Client: The target is ubiquitin-related modifier 1: MSGLVSVKVEFSGGLELLFDNQRSHRVSVPSHVSTSGKKTLNNNEGTDAGEGRPADLAHLILWLRDNLLKEREELFVENGTVRPGILVLVNDTDWELEGEGDYQLRDGDDIVFISTLHGG

The starting antibody Fv is: VH: EVQLVESGAEVKKPGSSVKVSCKASGGSSEIVAYSWVRQAPGQGLEWMGRIIHTYDVTRYAQKFQGRVTITADESTSTAYMELSSLRSEDTAVYYCARYGQNLFDVKSEYWGQGTTVTVSS VL: QSALTQPASVSGSLGQSVTISCTGTSSDGGTDSPVSWYQQHPGKAPNLMIYDTTRPSGVSNRFSGSKSGNTASLTISGLQAEDEADYYCSSITSKNVLVFGGGTKLTVL

How does it sit?

Consultant: Every structure and binding verdict here comes from computation, not experiment. With each chain numbered sequentially, heavy-chain Tyr55 lies against the target's strands, while heavy-chain Leu103 and Phe104 cover a patch around target Leu75. Light-chain Asn96 meets target Gly85, and both chains flank the target's tail, Thr116 to Gly120.

Client: The first round is heavy-chain Y99H, in CDR-H3, where tyrosine touches target Gly119. Does it compromise binding relative to the start?

Consultant: No, predicted binding matches it. Histidine touches target His118 and Gly119, so another ring seems adequate here. The start remains the template, the best design so far.

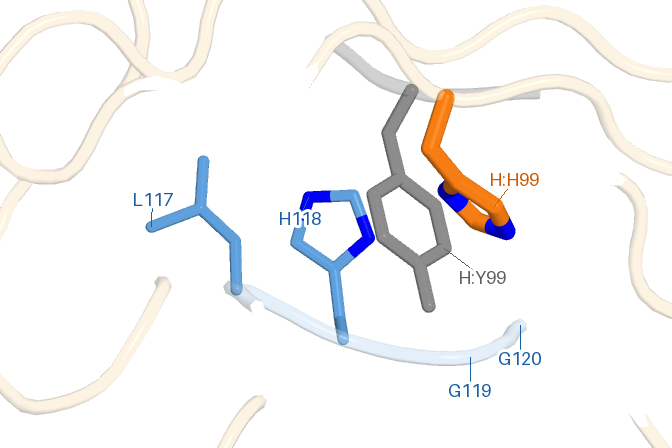
Heavy-chain Y99H by target His118 and Gly119, with the old side chain gray, the new orange and the target blue. In every panel, a dashed line is a polar contact in that particular model; some don't hold up in repeat predictions, and the text doesn't count them.

Client: Heavy-chain Q101L replaces a CDR-H3 glutamine that hydrogen-bonds to the backbone of target Leu117. Does it leave affinity intact?

Consultant: Predicted affinity actually increases. Leucine rests against target Thr116, and light-chain Pro34 now meets target Leu117. Nonpolar packing by the tail apparently outweighs the lost bond. This becomes the template.

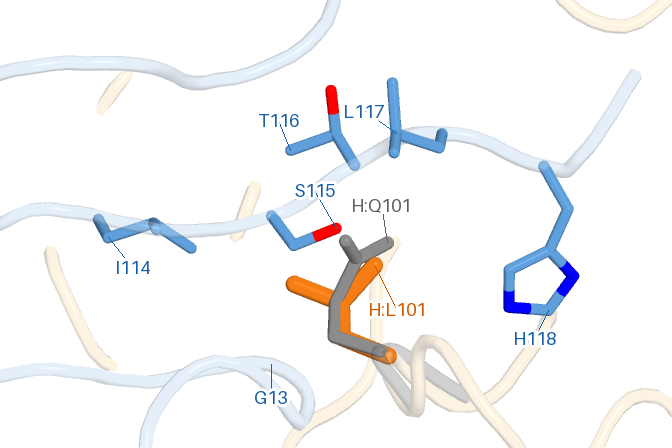
Heavy-chain Q101L beside target Thr116 and Leu117.

Client: Heavy-chain Y55F and R59S come together in CDR-H2. The tyrosine hydrogen-bonds to target Glu10 and Ser12; the arginine touches target Leu87 and salt-bridges Asp94. Do they reduce binding?

Consultant: Yes, the prediction is weaker. Phenylalanine keeps the ring's contacts with target Leu89, Val112 and Ile114 but lacks the hydrogen-bonding hydroxyl, and serine makes no lasting contact. Either loss could be responsible.

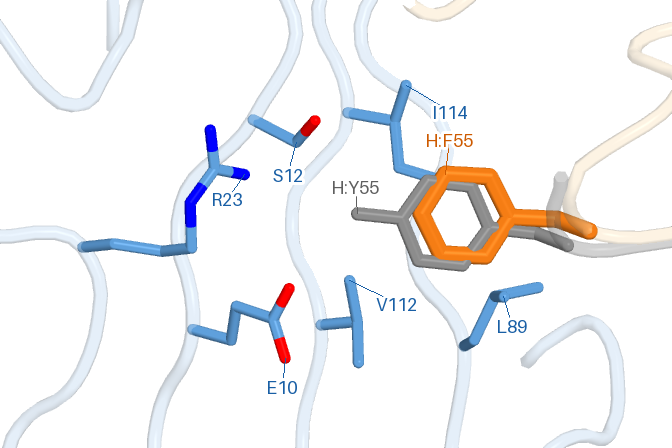
Heavy-chain Y55F near target Glu10, Ser12 and Leu89.

Client: Heavy-chain E109L replaces a CDR-H3 glutamate that touches target Gly119 and hydrogen-bonds to the Gly120 backbone. Does it compromise binding relative to the template?

Consultant: Yes, modelled binding suffers. Leucine touches target His118 instead, and neighboring contacts with target Leu117 and Leu18 fall away. The tail's end probably prefers a polar partner.

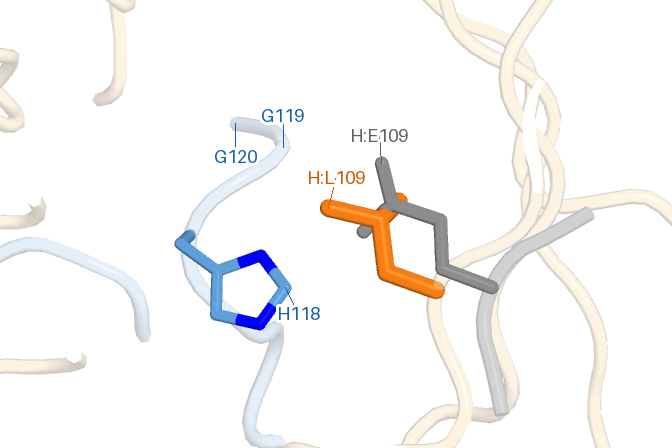
Heavy-chain E109L beside target His118, Gly119 and Gly120.

Client: Next are heavy-chain R59H and L103G. The arginine pairs with target Asp94; the leucine touches target Gly14, Leu75 and Leu117, with a backbone bond to Gly13. Is affinity intact?

Consultant: No, computed affinity drops. Histidine hydrogen-bonds to target Asp94, while glycine's backbone bonds to target Glu16. Losing leucine's hydrophobic packing is a plausible cost, though the two changes aren't separated.

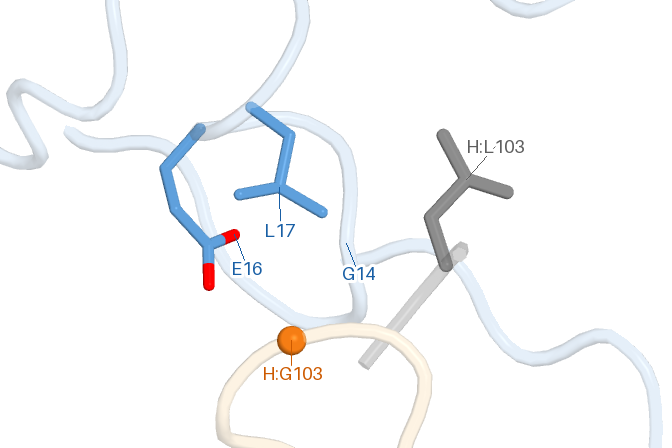
Heavy-chain L103G near target Gly14, Glu16 and Leu17, with the old binder laid onto the new pose.

Client: Heavy-chain Y99H returns with heavy-chain L103E. The template's tyrosine touches target His118 and Gly119, and its leucine sits against target Leu75. Does this pair reduce binding?

Consultant: Yes, predicted binding falls sharply. Histidine loses its hold on the tail. Glutamate gains a salt bridge to target Arg83 and a hydrogen bond to Ser115, but leaves Leu75. Burying charge in a greasy patch may cost more than those bonds repay, though histidine may share the blame.

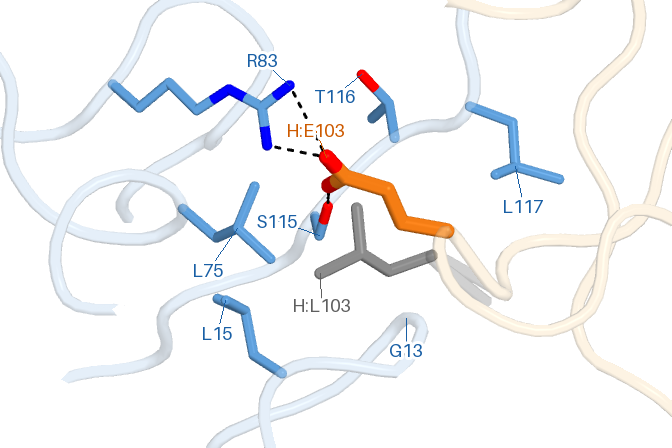
Heavy-chain L103E among target Leu75, Arg83 and Ser115.

Client: Does heavy-chain L103M, replacing that same leucine against target Gly14, Leu75 and Leu117, compromise binding?

Consultant: No, it is predicted to match the template, which stays. Methionine keeps those contacts and adds target Leu15 and Ser115, so either hydrophobic side chain seems to serve.

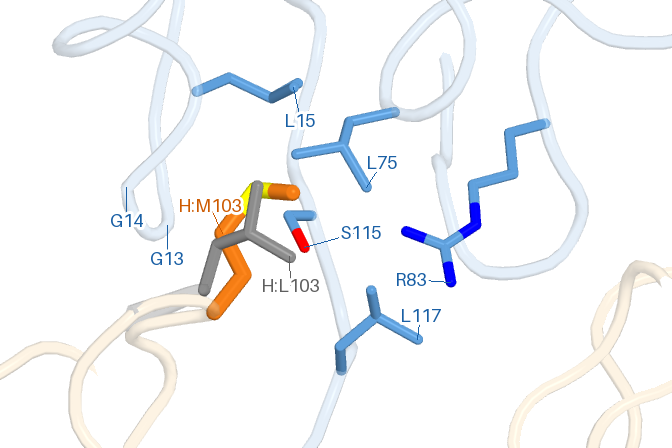
Heavy-chain L103M among target Leu15, Leu75 and Ser115.

Client: Now heavy-chain L103M comes with light-chain L98R, in CDR-L3, where leucine touches only target Gly120. Does that leave affinity intact?

Consultant: Modelled affinity actually rises, and both changes enter the template. Arginine hydrogen-bonds to the backbone of target Thr116, Leu117 and Gly119, while methionine also reaches target Leu18. Since methionine alone makes little difference, arginine probably drives the gain, its several hydrogen-bond donors suiting the tail's carbonyls.

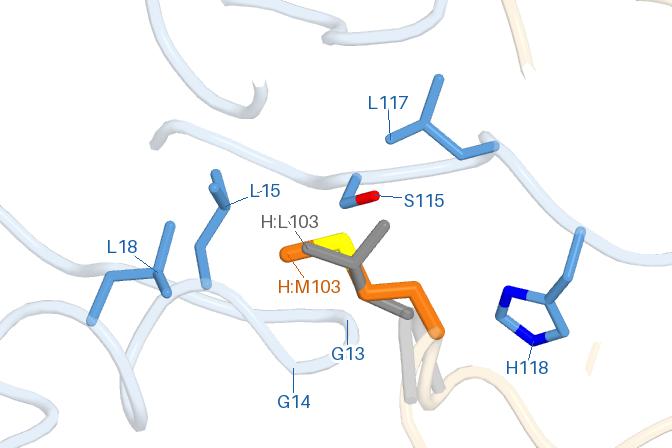
Heavy-chain L103M near target Leu15, Leu18 and Leu117.

Client: Heavy-chain Y55M removes the ring that lies on target Leu89, Val112 and Ile114, along with its bonds to Glu10 and Ser12. Does it reduce binding?

Consultant: Yes, binding is expected to weaken. Methionine retains only target Ile114. A flexible chain apparently cannot replace a flat ring with a polar tip on these strands.

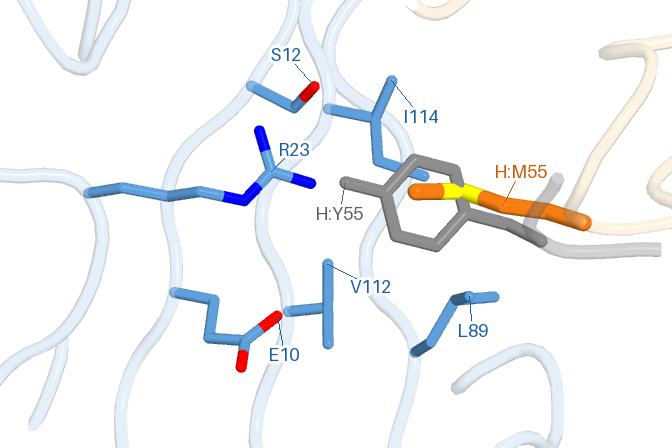
Heavy-chain Y55M near target Glu10, Ser12 and Ile114.

Client: Consider heavy-chain V57L with R59L. The valine touches target Leu87 and Leu89; the arginine touches target Leu87 and salt-bridges Asp94 and Glu96. Do they compromise binding?

Consultant: Yes, computed binding is poorer. Heavy-chain Leu57 keeps only target Leu89, heavy-chain Leu59 finds no stable partner, and bonds around the tail rearrange. The extra bulk at 57 or the missing salt bridges could be the cause.

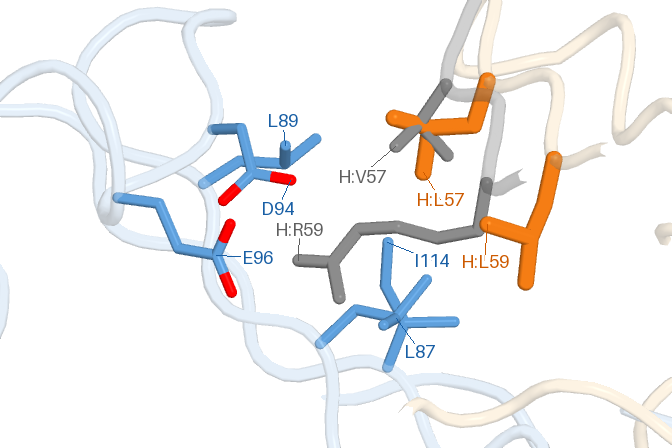
Heavy-chain V57L and R59L by target Leu87, Leu89, Asp94 and Glu96.

Client: Heavy-chain R59L now pairs with heavy-chain K107E. The arginine has those same salt bridges, while the CDR-H3 lysine has no consistent target contact. Is affinity left intact?

Consultant: Predicted affinity actually increases, so both join the template. Leucine only grazes target Leu87, and glutamate makes no lasting contact, so their contacts don't explain it. Elsewhere, heavy-chain Leu101 gains target Ile114 and heavy-chain Met103 gains target His118. CDR-H3 may settle differently, but neither change can be credited alone.

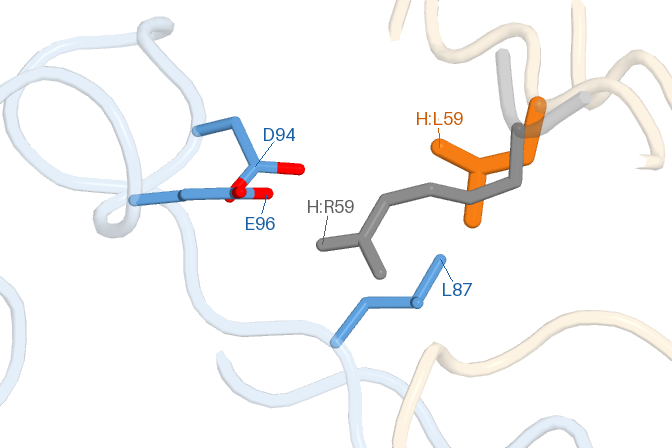
Heavy-chain R59L near target Leu87, Asp94 and Glu96.

Client: What about heavy-chain Y99H with light-chain N96L? The tyrosine touches target His118 and Gly119, and the CDR-L3 asparagine hydrogen-bonds to the backbone of target Gly85. Do they reduce binding?

Consultant: Yes, the predicted loss is large. Leucine still touches target Gly85 and Leu87 but cannot make that bond, and histidine keeps only target Gly119. An unpartnered backbone group may be costly, though both changes could contribute.

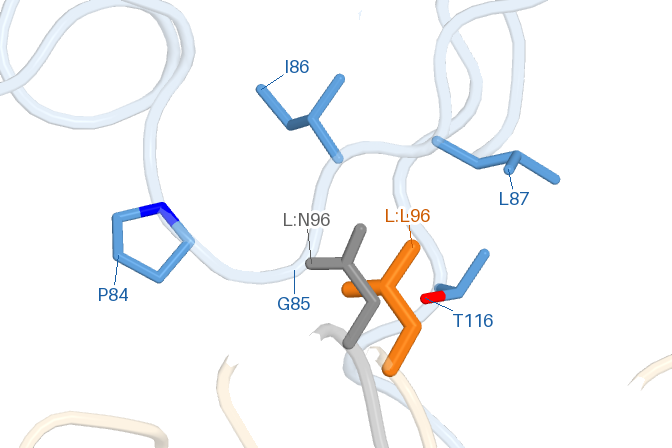
Light-chain N96L beside target Gly85 and Leu87.

Client: Heavy-chain M103L and E109F come next. The methionine's contacts include target Leu15, Leu75, Ser115 and His118; the glutamate touches target Gly119. Do they compromise binding?

Consultant: Yes, severely in the prediction. Leucine keeps target Leu75 and gains Leu117 but loses the other three, while phenylalanine touches target Gly119. Given the earlier single changes at both positions, I suspect the hydrophobic ring by the tail, but this round doesn't isolate it.

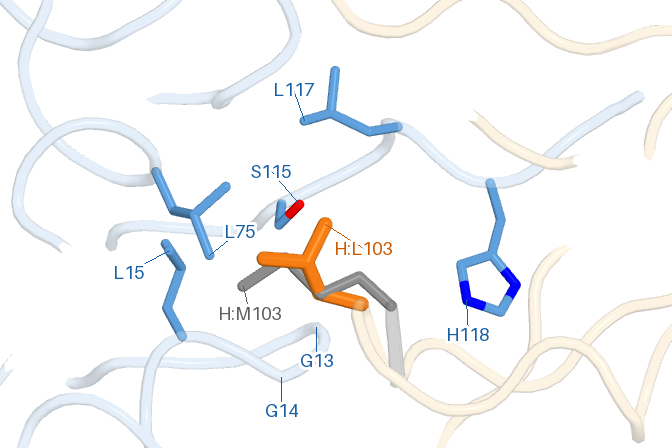
Heavy-chain M103L among target Leu15, Leu75 and His118.

Client: Heavy-chain Y55R replaces the tyrosine bonded to target Glu10 and Ser12 and lying across Leu89, Val112 and Ile114. Does it leave affinity intact?

Consultant: No, modelled affinity drops steeply. Arginine forms salt bridges with target Glu10 and Asp92, but of the hydrophobic contacts only Val112 survives. Charge pairing seems a poor substitute for the ring's coverage.

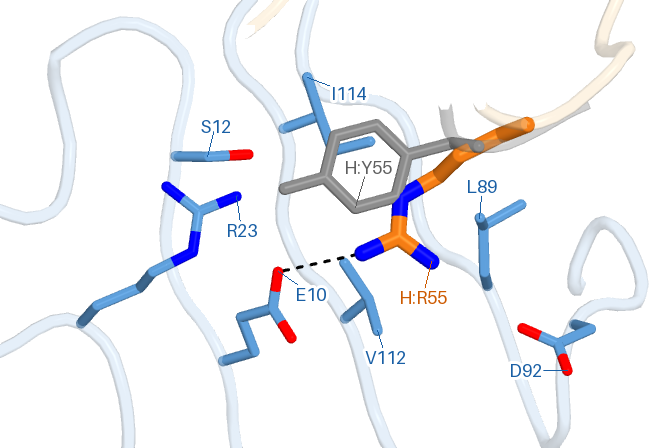
Heavy-chain Y55R near target Glu10, Asp92 and Val112.

Client: Which design is best overall?

Consultant: The one carrying heavy-chain R59L, Q101L, L103M and K107E with light-chain L98R. It is predicted to bind far better than the start, with a confidently modelled interface: VH: EVQLVESGAEVKKPGSSVKVSCKASGGSSEIVAYSWVRQAPGQGLEWMGRIIHTYDVTLYAQKFQGRVTITADESTSTAYMELSSLRSEDTAVYYCARYGLNMFDVESEYWGQGTTVTVSS VL: QSALTQPASVSGSLGQSVTISCTGTSSDGGTDSPVSWYQQHPGKAPNLMIYDTTRPSGVSNRFSGSKSGNTASLTISGLQAEDEADYYCSSITSKNVRVFGGGTKLTVL

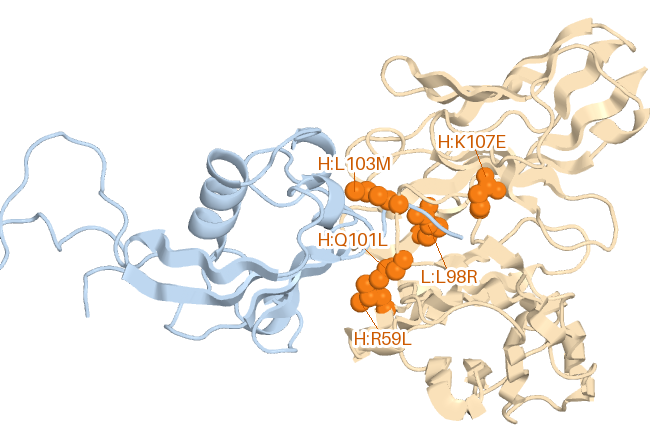
The whole final complex, with the target pale blue, the binder pale orange and side chains that differ from the start as orange spheres.

Client: So what does this target want from a binder?

Consultant: On the target's strands, the predictions favor tyrosine at heavy-chain 55, combining ring packing with hydrogen bonds. In CDR-H3 they favor hydrophobic side chains: leucine at heavy-chain 101 and methionine or leucine at 103, beside the unchanged Phe104. Along the target's exposed backbone they favor polar partners: arginine at light-chain 98, glutamate at heavy-chain 109 and probably asparagine at light-chain 96.

They argue against methionine or arginine at heavy-chain 55, hydrophobic residues at heavy-chain 109 and, from paired changes only, glycine or glutamate at heavy-chain 103. Salt bridges alone are a poor guide, since some of the weakest predicted variants gain them and the best design gives up those at heavy-chain 59.